Scientist: The target is a tetratricopeptide repeat-containing protein from Gammaproteobacteria, with this sequence: MDLQDFNGDGLYFDEPQSAALDRLLAAAAEQYAEGGAEPPLLAAQALAPDNLSVLVGLYRFYYYQHRYQDALHIALRVMAVVGPRLGLPADWRHIDQDALVMAAARGIGLLRFHLLALKGAGYLCLRLGRFEQGKAMLVKVVELDTDNRLGARLLLDVLAANNAEIVTFPIAATAETRP

The starting binder is: NRYLVESIRSQLEEFEEEFGDDPEFRRLRDEVEEILEREDGDTIEAIWEALDIIHEIYLFFLFEF

Backbone model:
Amino acid sequence: MDLQDFNGDGLYFDEPQSAALDRLLAAAAEQYAEGGAEPPLLAAQALAPDNLSVLVGLYRFYYYQHRYQDALHIALRVMAVVGPRLGLPADWRHIDQDALVMAAARGIGLLRFHLLALKGAGYLCLRLGRFEQGKAMLVKVVELDTDNRLGARLLLDVLAANNAEIVTFPIAATAETRP
Amino acid sequence: NRYLVESIRSQLEEFEEEFGDDPEFRRLRDEVEEILEREDGDTIEAIWEALDIIHEIYLFFLFEF
Repeated sequence: MDLQDFNGDGLYFDEPQSAALDRLLAAAAEQYAEGGAEPPLLAAQALAPDNLSVLVGLYRFYYYQHRYQDALHIALRVMAVVGPRLGLPADWRHIDQDALVMAAARGIGLLRFHLLALKGAGYLCLRLGRFEQGKAMLVKVVELDTDNRLGARLLLDVLAANNAEIVTFPIAATAETRP
Repeated sequence: NRYLVESIRSQLEEFEEEFGDDPEFRRLRDEVEEILEREDGDTIEAIWEALDIIHEIYLFFLFEF
């Protein structure tokens, strides 16, 4: 998948795209499969810190490199960029149905993107051994995504089964498993 | 853990309704099925491997709307 191919028309990006940014994203796409995409992605982020295409590229790169803490930071950054555009509270714990309805009126596509980022953050917390934080995020997604279109309910079901077999995961940040 | 395997397959069926003709989806689906068909395919370890690929499907097909 080419990083340039997921630039859509219009409503997903409020920030300008420059020729310099486009060249950096193209360079990242060319180096992606060999693991060399980080330098051009970081340069792109320095140029446009809140650009959503750049953030998605970083998330995917970190995810495929198994750098889950870095991917988690990017997911949280996506929420911080998108949330204010939707009028959502800064703390995801405070998103309720009224906030969701208002956000949907502002942009249903960006709202789904925000909820997908919250689900991703919850998932990454689980992979990092932060089970209580991850569970809380996923429970919030299930409450807001009543049709389960993001599939967070499955992750909660696996977490429930996981209580019997927790020690078998590779965990990158073990210090975070102590409550 | 057989219920979790069935839930994963149900999720793949839902994806197939929207993305079934996409070659990248079919590759990822086949990777999930290969994991679940292993002798240890109903263990928690195998289920998390499959969920890593399910997460990848969400990244490719639902991040770009």

Colleague: All the structures and effects here come from computation, not from experiment.

Scientist: Can you help me understand how L51Y with Y58I affects recognition? The binder's L51 packs against target L154, L155 and V158, while its Y58 lies on L116 and L150 and hydrogen-bonds to the backbone of L150 and G151.

Colleague: Predicted recognition suffers badly, and no reliable bound arrangement emerges. Tyrosine may crowd the hydrophobic patch, or isoleucine may fail to replace the ring, but the two can't be separated. The starting binder remains our template.

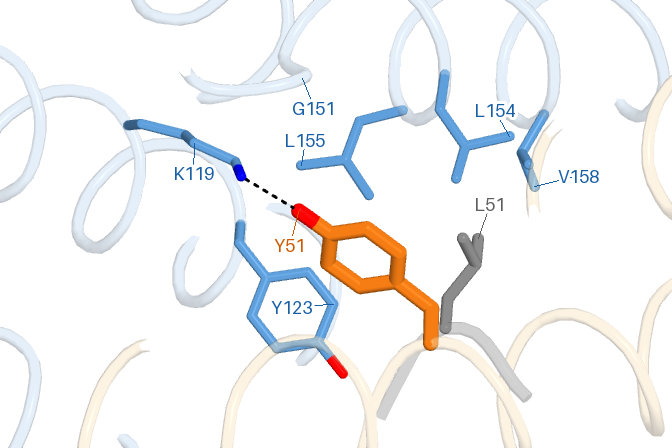
L51Y near target L154, L155 and V158, with the old side chain gray, the new one orange and target residues blue. Here and below, any dashes link polar atoms that lie close in one sampled model; the text counts only contacts that most of the models share.

Scientist: Quick check on F63L, where the phenylalanine sits against target V56, F113 and L116: gain, loss, or wash?

Colleague: A predicted wash, so the template stands. Leucine reaches the same residues, suggesting that this patch needs a hydrophobic partner but not necessarily a ring.

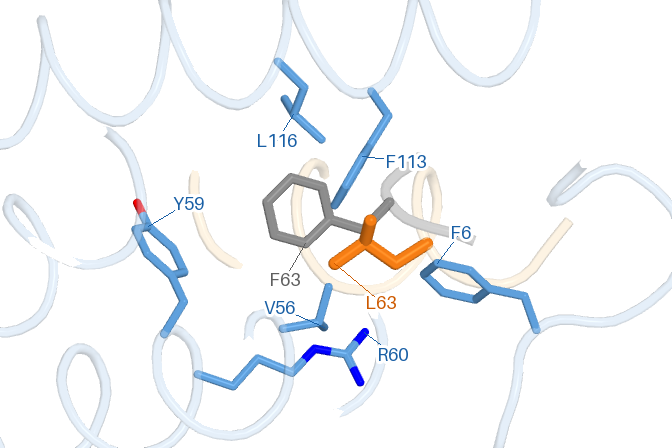
F63L among target V56, F113 and L116.

Scientist: Give me a call on E56K with Y58F: keep, cut, or indifferent? E56 rests on target Y64, and Y58 has its packing and backbone bonds around target L150.

Colleague: Keep; predicted binding improves, and this becomes the template. K56 lies against both Y63 and Y64 of the target. F58 gives up the hydrogen bonds but holds L116 and L150 and adds K119. Broader packing may explain the gain, though neither mutation can take sole credit.

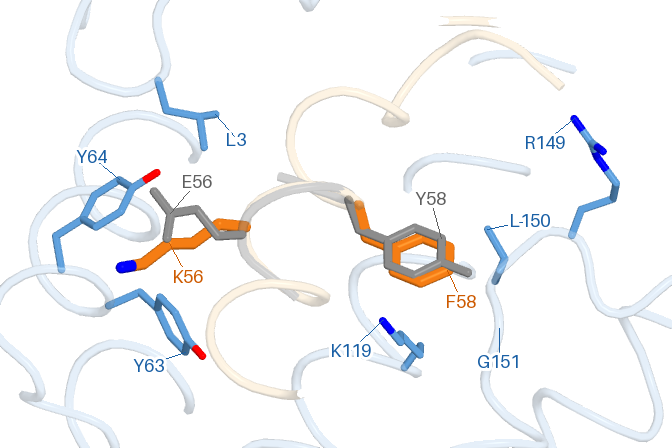
Y58F and E56K with target Y63, Y64, K119 and L150.

Scientist: What happens when the binder carries L4F? That first-helix leucine touches target D157 and V158.

Colleague: Binding probably deteriorates, so L4 stays. The ring also reaches target A161, but binder I44 loses that residue and binder I8 loses target L154. The extra bulk seems to displace its neighbours.

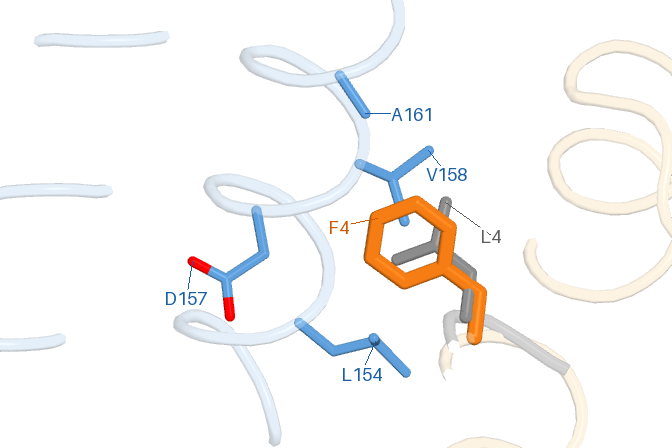
L4F beside target D157, V158 and A161.

Scientist: How is recognition affected by Q11R with F65R? Q11 only grazes target G151, and the terminal F65 only grazes target R112.

Colleague: It is predicted to suffer, so neither carries forward. The binder shifts, with R65 against target G10. R11 hydrogen-bonds to the target's L150 backbone but sits close to K119, and those positive charges may repel.

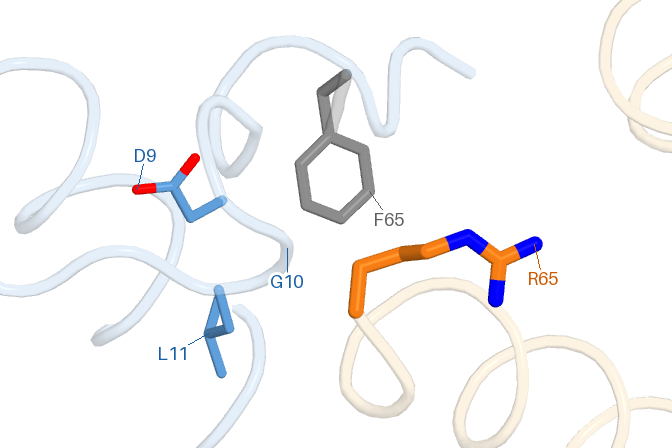
F65R near target D9, G10 and L11, with the old binder overlaid on the new pose.

Scientist: And Q11R alone, replacing that light touch on target G151: gain, loss, or wash?

Colleague: A predicted loss, so Q11 stays. The arginine bonds to the target's R149 backbone but again lies near K119, and binder I8 loses target L154. In this template, the hydrogen bond apparently doesn't repay those costs.

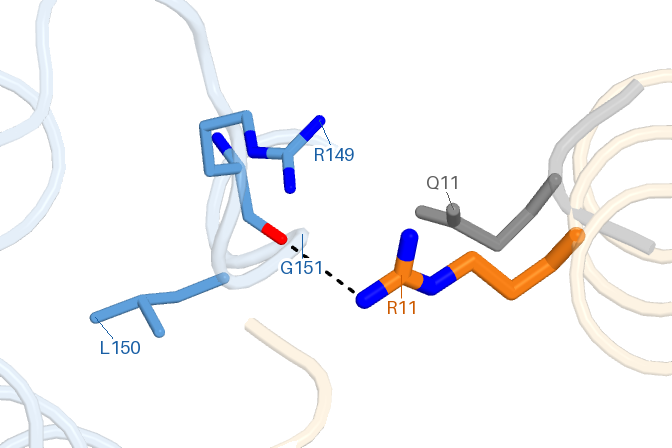
Q11R beside target R149, L150 and G151.

Scientist: Keep, cut, or indifferent on I8V with H55D? I8 contacts target L154, and H55 hydrogen-bonds to target Y59 while nestling against Y63 and Y123.

Colleague: Cut; predicted binding is much worse. V8 hardly reaches L154. D55 forms a salt bridge with target K119 and a hydrogen bond to Y63, but loses the bond to Y59. Burying a carboxylate among tyrosines may be costly, though the shortened residue 8 could also contribute.

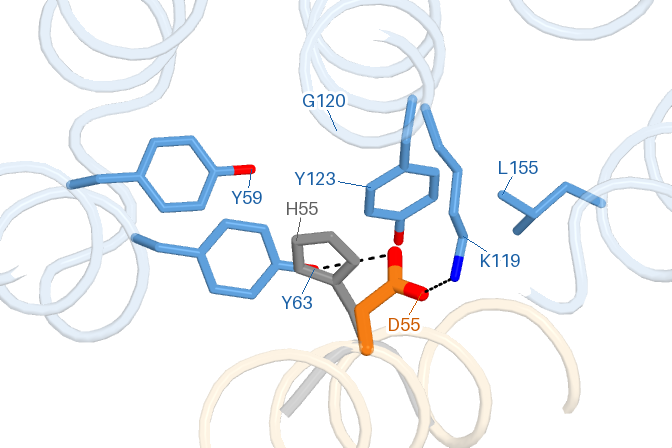
H55D among target Y59, Y63, K119 and Y123.

Scientist: What does K56L do to binding? The lysine lies along target Y63 and Y64.

Colleague: Binding probably deteriorates sharply, so K56 stays. Leucine touches both tyrosines too, so the contacts don't explain much. Lysine's flexible chain and positive tip may suit those rings better than a branched hydrocarbon does.

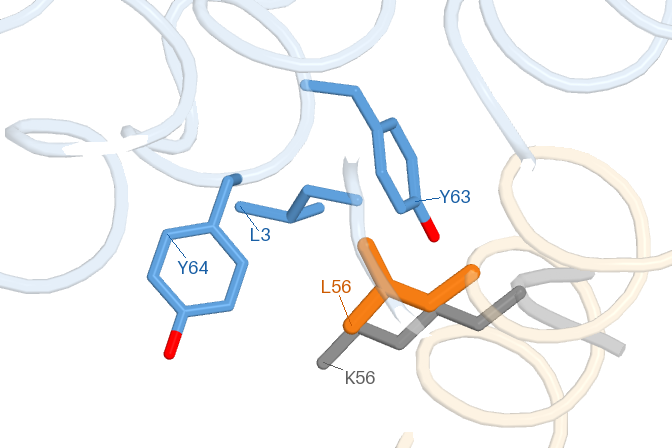
K56L against target Y63 and Y64.

Scientist: I wonder what F61D with L62V does to recognition. F61 has no lasting contact with the target, and L62 leans on target L116.

Colleague: Predicted recognition suffers, and the template is unchanged. D61 pairs with target R112, and V62 touches F113 and L116, but the binder shifts. Aspartate and valine both favor helices less than the residues they replace, which might unsettle this end of the third helix.

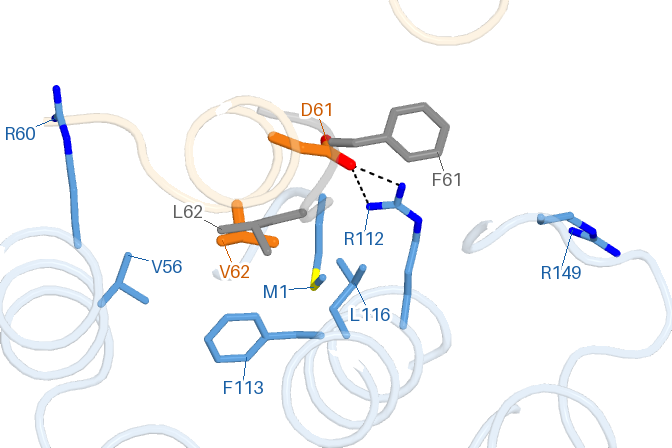
L62V and F61D near target R112, F113 and L116.

Scientist: Gain, loss, or wash for F58Y with E64Y? F58 packs against target L116, K119 and L150, while E64 just brushes target R112.

Colleague: A wash in the predictions, so neither is adopted. Y58 regains a hydrogen bond to the L150 backbone but loses L116 and K119, and Y64 merely skims target F6. Bonding and packing may roughly trade off.

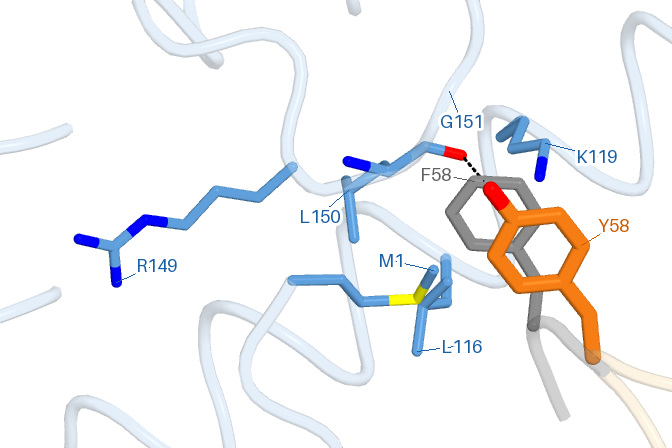
F58Y near target L116, K119 and L150.

Scientist: What's your call on L62E with F65R? L62 sits on target L116, and F65 is at the fringe of target R112.

Colleague: Keep; binding is predicted to improve, and both join the template. E62 still rests on L116, while R65 only brushes target L11 and R112. No new bond explains the gain. Polar side chains may simply suit this exposed edge better, but the credit belongs to the pair.

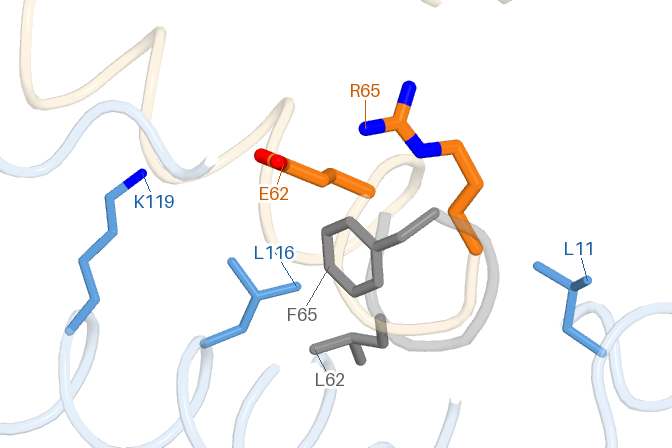
F65R and L62E near target L11, L116 and K119, with the old binder overlaid on the new pose.

Scientist: What happens to binding with K56R and F58Y? K56 contacts target Y63 and Y64, and F58 now mainly contacts target L116.

Colleague: It probably deteriorates, so the template stands. R56 keeps both tyrosines, while Y58 trades L116 for K119 and a bond to the L150 backbone. Arginine may fit less well than lysine despite sharing its charge, but the tyrosine could also be responsible.

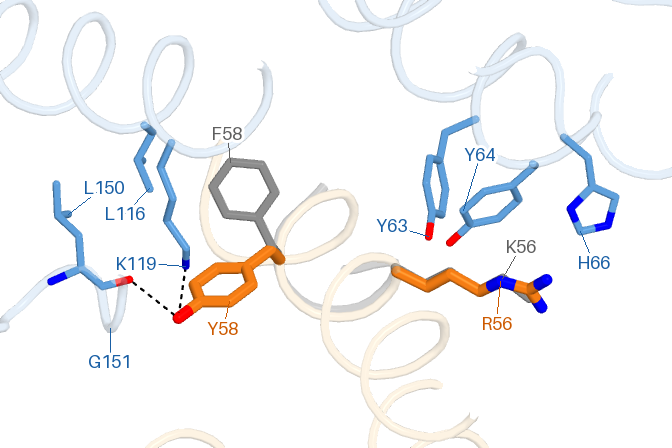
F58Y and K56R with target Y63, Y64, L116, K119 and L150.

Scientist: Help me understand F60D's effect on recognition. That phenylalanine touches target L3, Y32, R60 and Y64.

Colleague: Predicted recognition improves, making this the template. Aspartate lets go of L3 and Y32 but forms a salt bridge with the target's R60 and a hydrogen bond with its Y64. That site seems to value a matching charge above a broad hydrophobic surface.

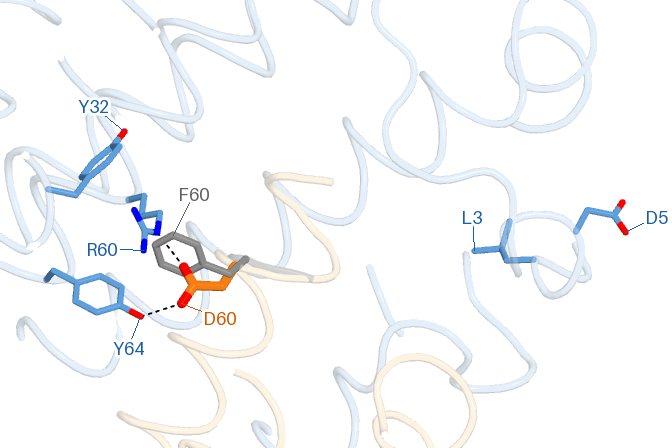
F60D near target L3, Y32, R60 and Y64.

Scientist: Quick check on S7G with Q11R: gain, loss, or wash? S7 grazes target L154, and Q11 grazes G151 and L154.

Colleague: A predicted wash, and neither is kept. G7 remains marginal. R11 packs against G151 and bonds to the target's L150 backbone, still near K119. Binder E62 now forms a salt bridge with that lysine, which may offset the repulsion.

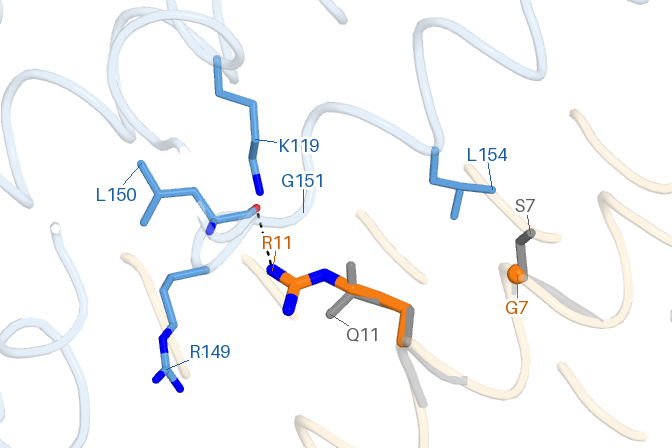
Q11R and S7G near target K119, L150, G151 and L154.

Scientist: Keep, cut, or indifferent on D60Y? The aspartate bridges to target R60 and hydrogen-bonds to target Y64.

Colleague: Cut; predicted binding worsens greatly. The tyrosine finds no stable contact, the binder shifts, and its F58 comes away from target L116 and K119. This supports the idea that the aspartate anchors this part of the helix.

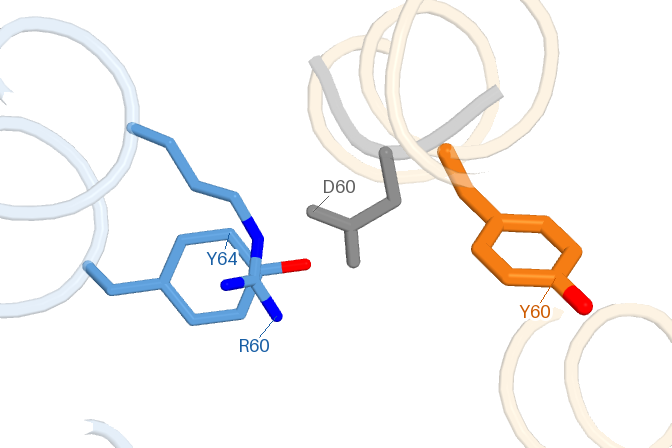
D60Y beside target R60 and Y64.

Scientist: What happens when the binder carries Q11R and I44M? Q11 lightly touches target G151 and L154, and I44, on the third helix, packs against A161, N162 and E165.

Colleague: Binding probably stays level, so the template stays too. M44 meets the same residues as isoleucine. R11 again contacts target L150 and G151, and binder E62 again pairs with K119, perhaps cushioning the added charge.

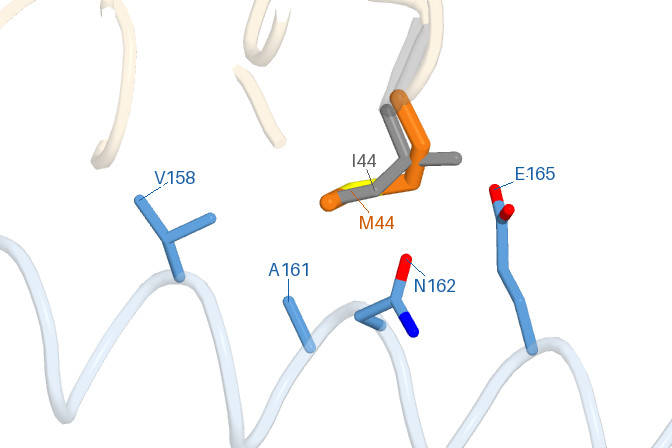
I44M near target A161, N162 and E165.

Scientist: How does I44M alone affect recognition, given the isoleucine's contacts with target A161, N162 and E165?

Colleague: Predicted recognition looks essentially the same, and I44 stays. Methionine preserves those contacts, so this spot appears to accept either hydrophobic shape.

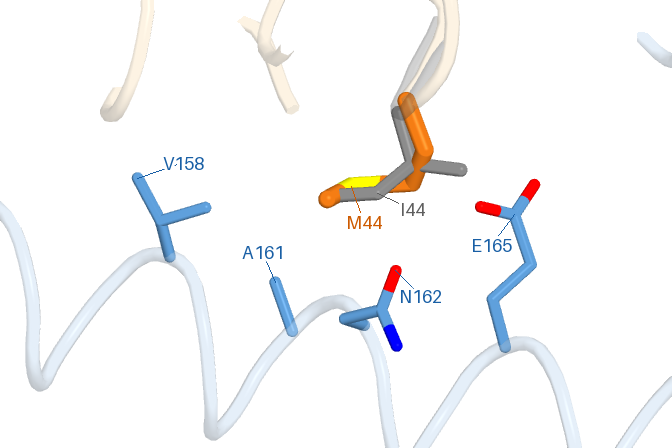
I44M with target V158, A161, N162 and E165.

Scientist: Gain, loss, or wash for S10R with I44M? S10 makes no consistent target contact, and I44 sits on that same patch around target A161.

Colleague: The prediction is a wash, so neither is adopted. R10 finds no steady partner either, and M44 repeats the isoleucine's packing, leaving little reason for a change.

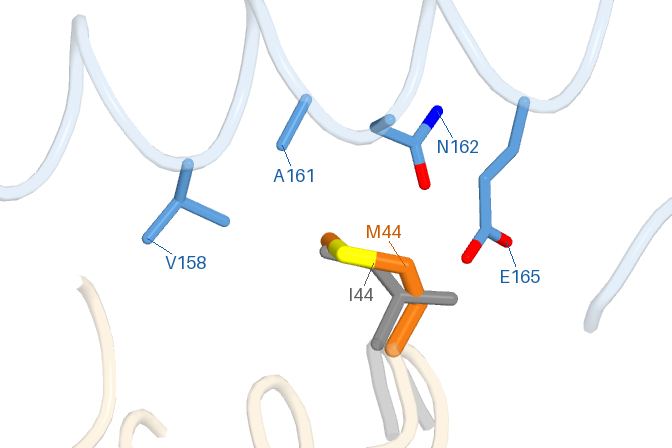
I44M beside target A161, N162 and E165.

Scientist: Which design comes out best overall?

Colleague: The one carrying E56K, Y58F, F60D, L62E and F65R. Its interface is confidently modelled, and its predicted binding is far better than the starting binder's.

Its sequence is: NRYLVESIRSQLEEFEEEFGDDPEFRRLRDEVEEILEREDGDTIEAIWEALDIIHKIFLDFEFER

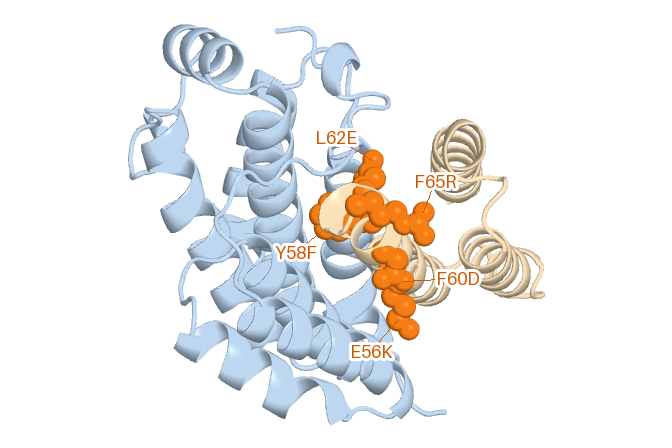
The final complex, with the target pale blue, the binder pale orange and the side chains changed from the start as orange spheres.

Scientist: So what does this target want from a binder?

Colleague: The predictions favor a long helix with hydrophobic packing and a few well-placed polar groups. Binder I44, I47, W48 and L51, supported by L4 and I8, cover the target surface around L154, V158 and A161. Binder D52, H55 and L59 engage target Y59 and Y63. Further along, F58 and F63 meet the region around target L116. Leucine also serves at binder position 63, as does methionine at 44.

The clearest preferences are lysine at binder position 56, against target Y63 and Y64, and aspartate at 60, facing target R60 and Y64. Glutamate at 62 and arginine at 65 are favored as a pair.

The predictions argue against phenylalanine at 4, leucine at 56, aromatic rings at 60, and arginine at 11 without a counter-charge for target K119. L51Y with Y58I and I8V with H55D fare especially poorly, so those positions call for care. A new salt bridge alone is no guarantee: the favored one comes with the surrounding packing largely intact.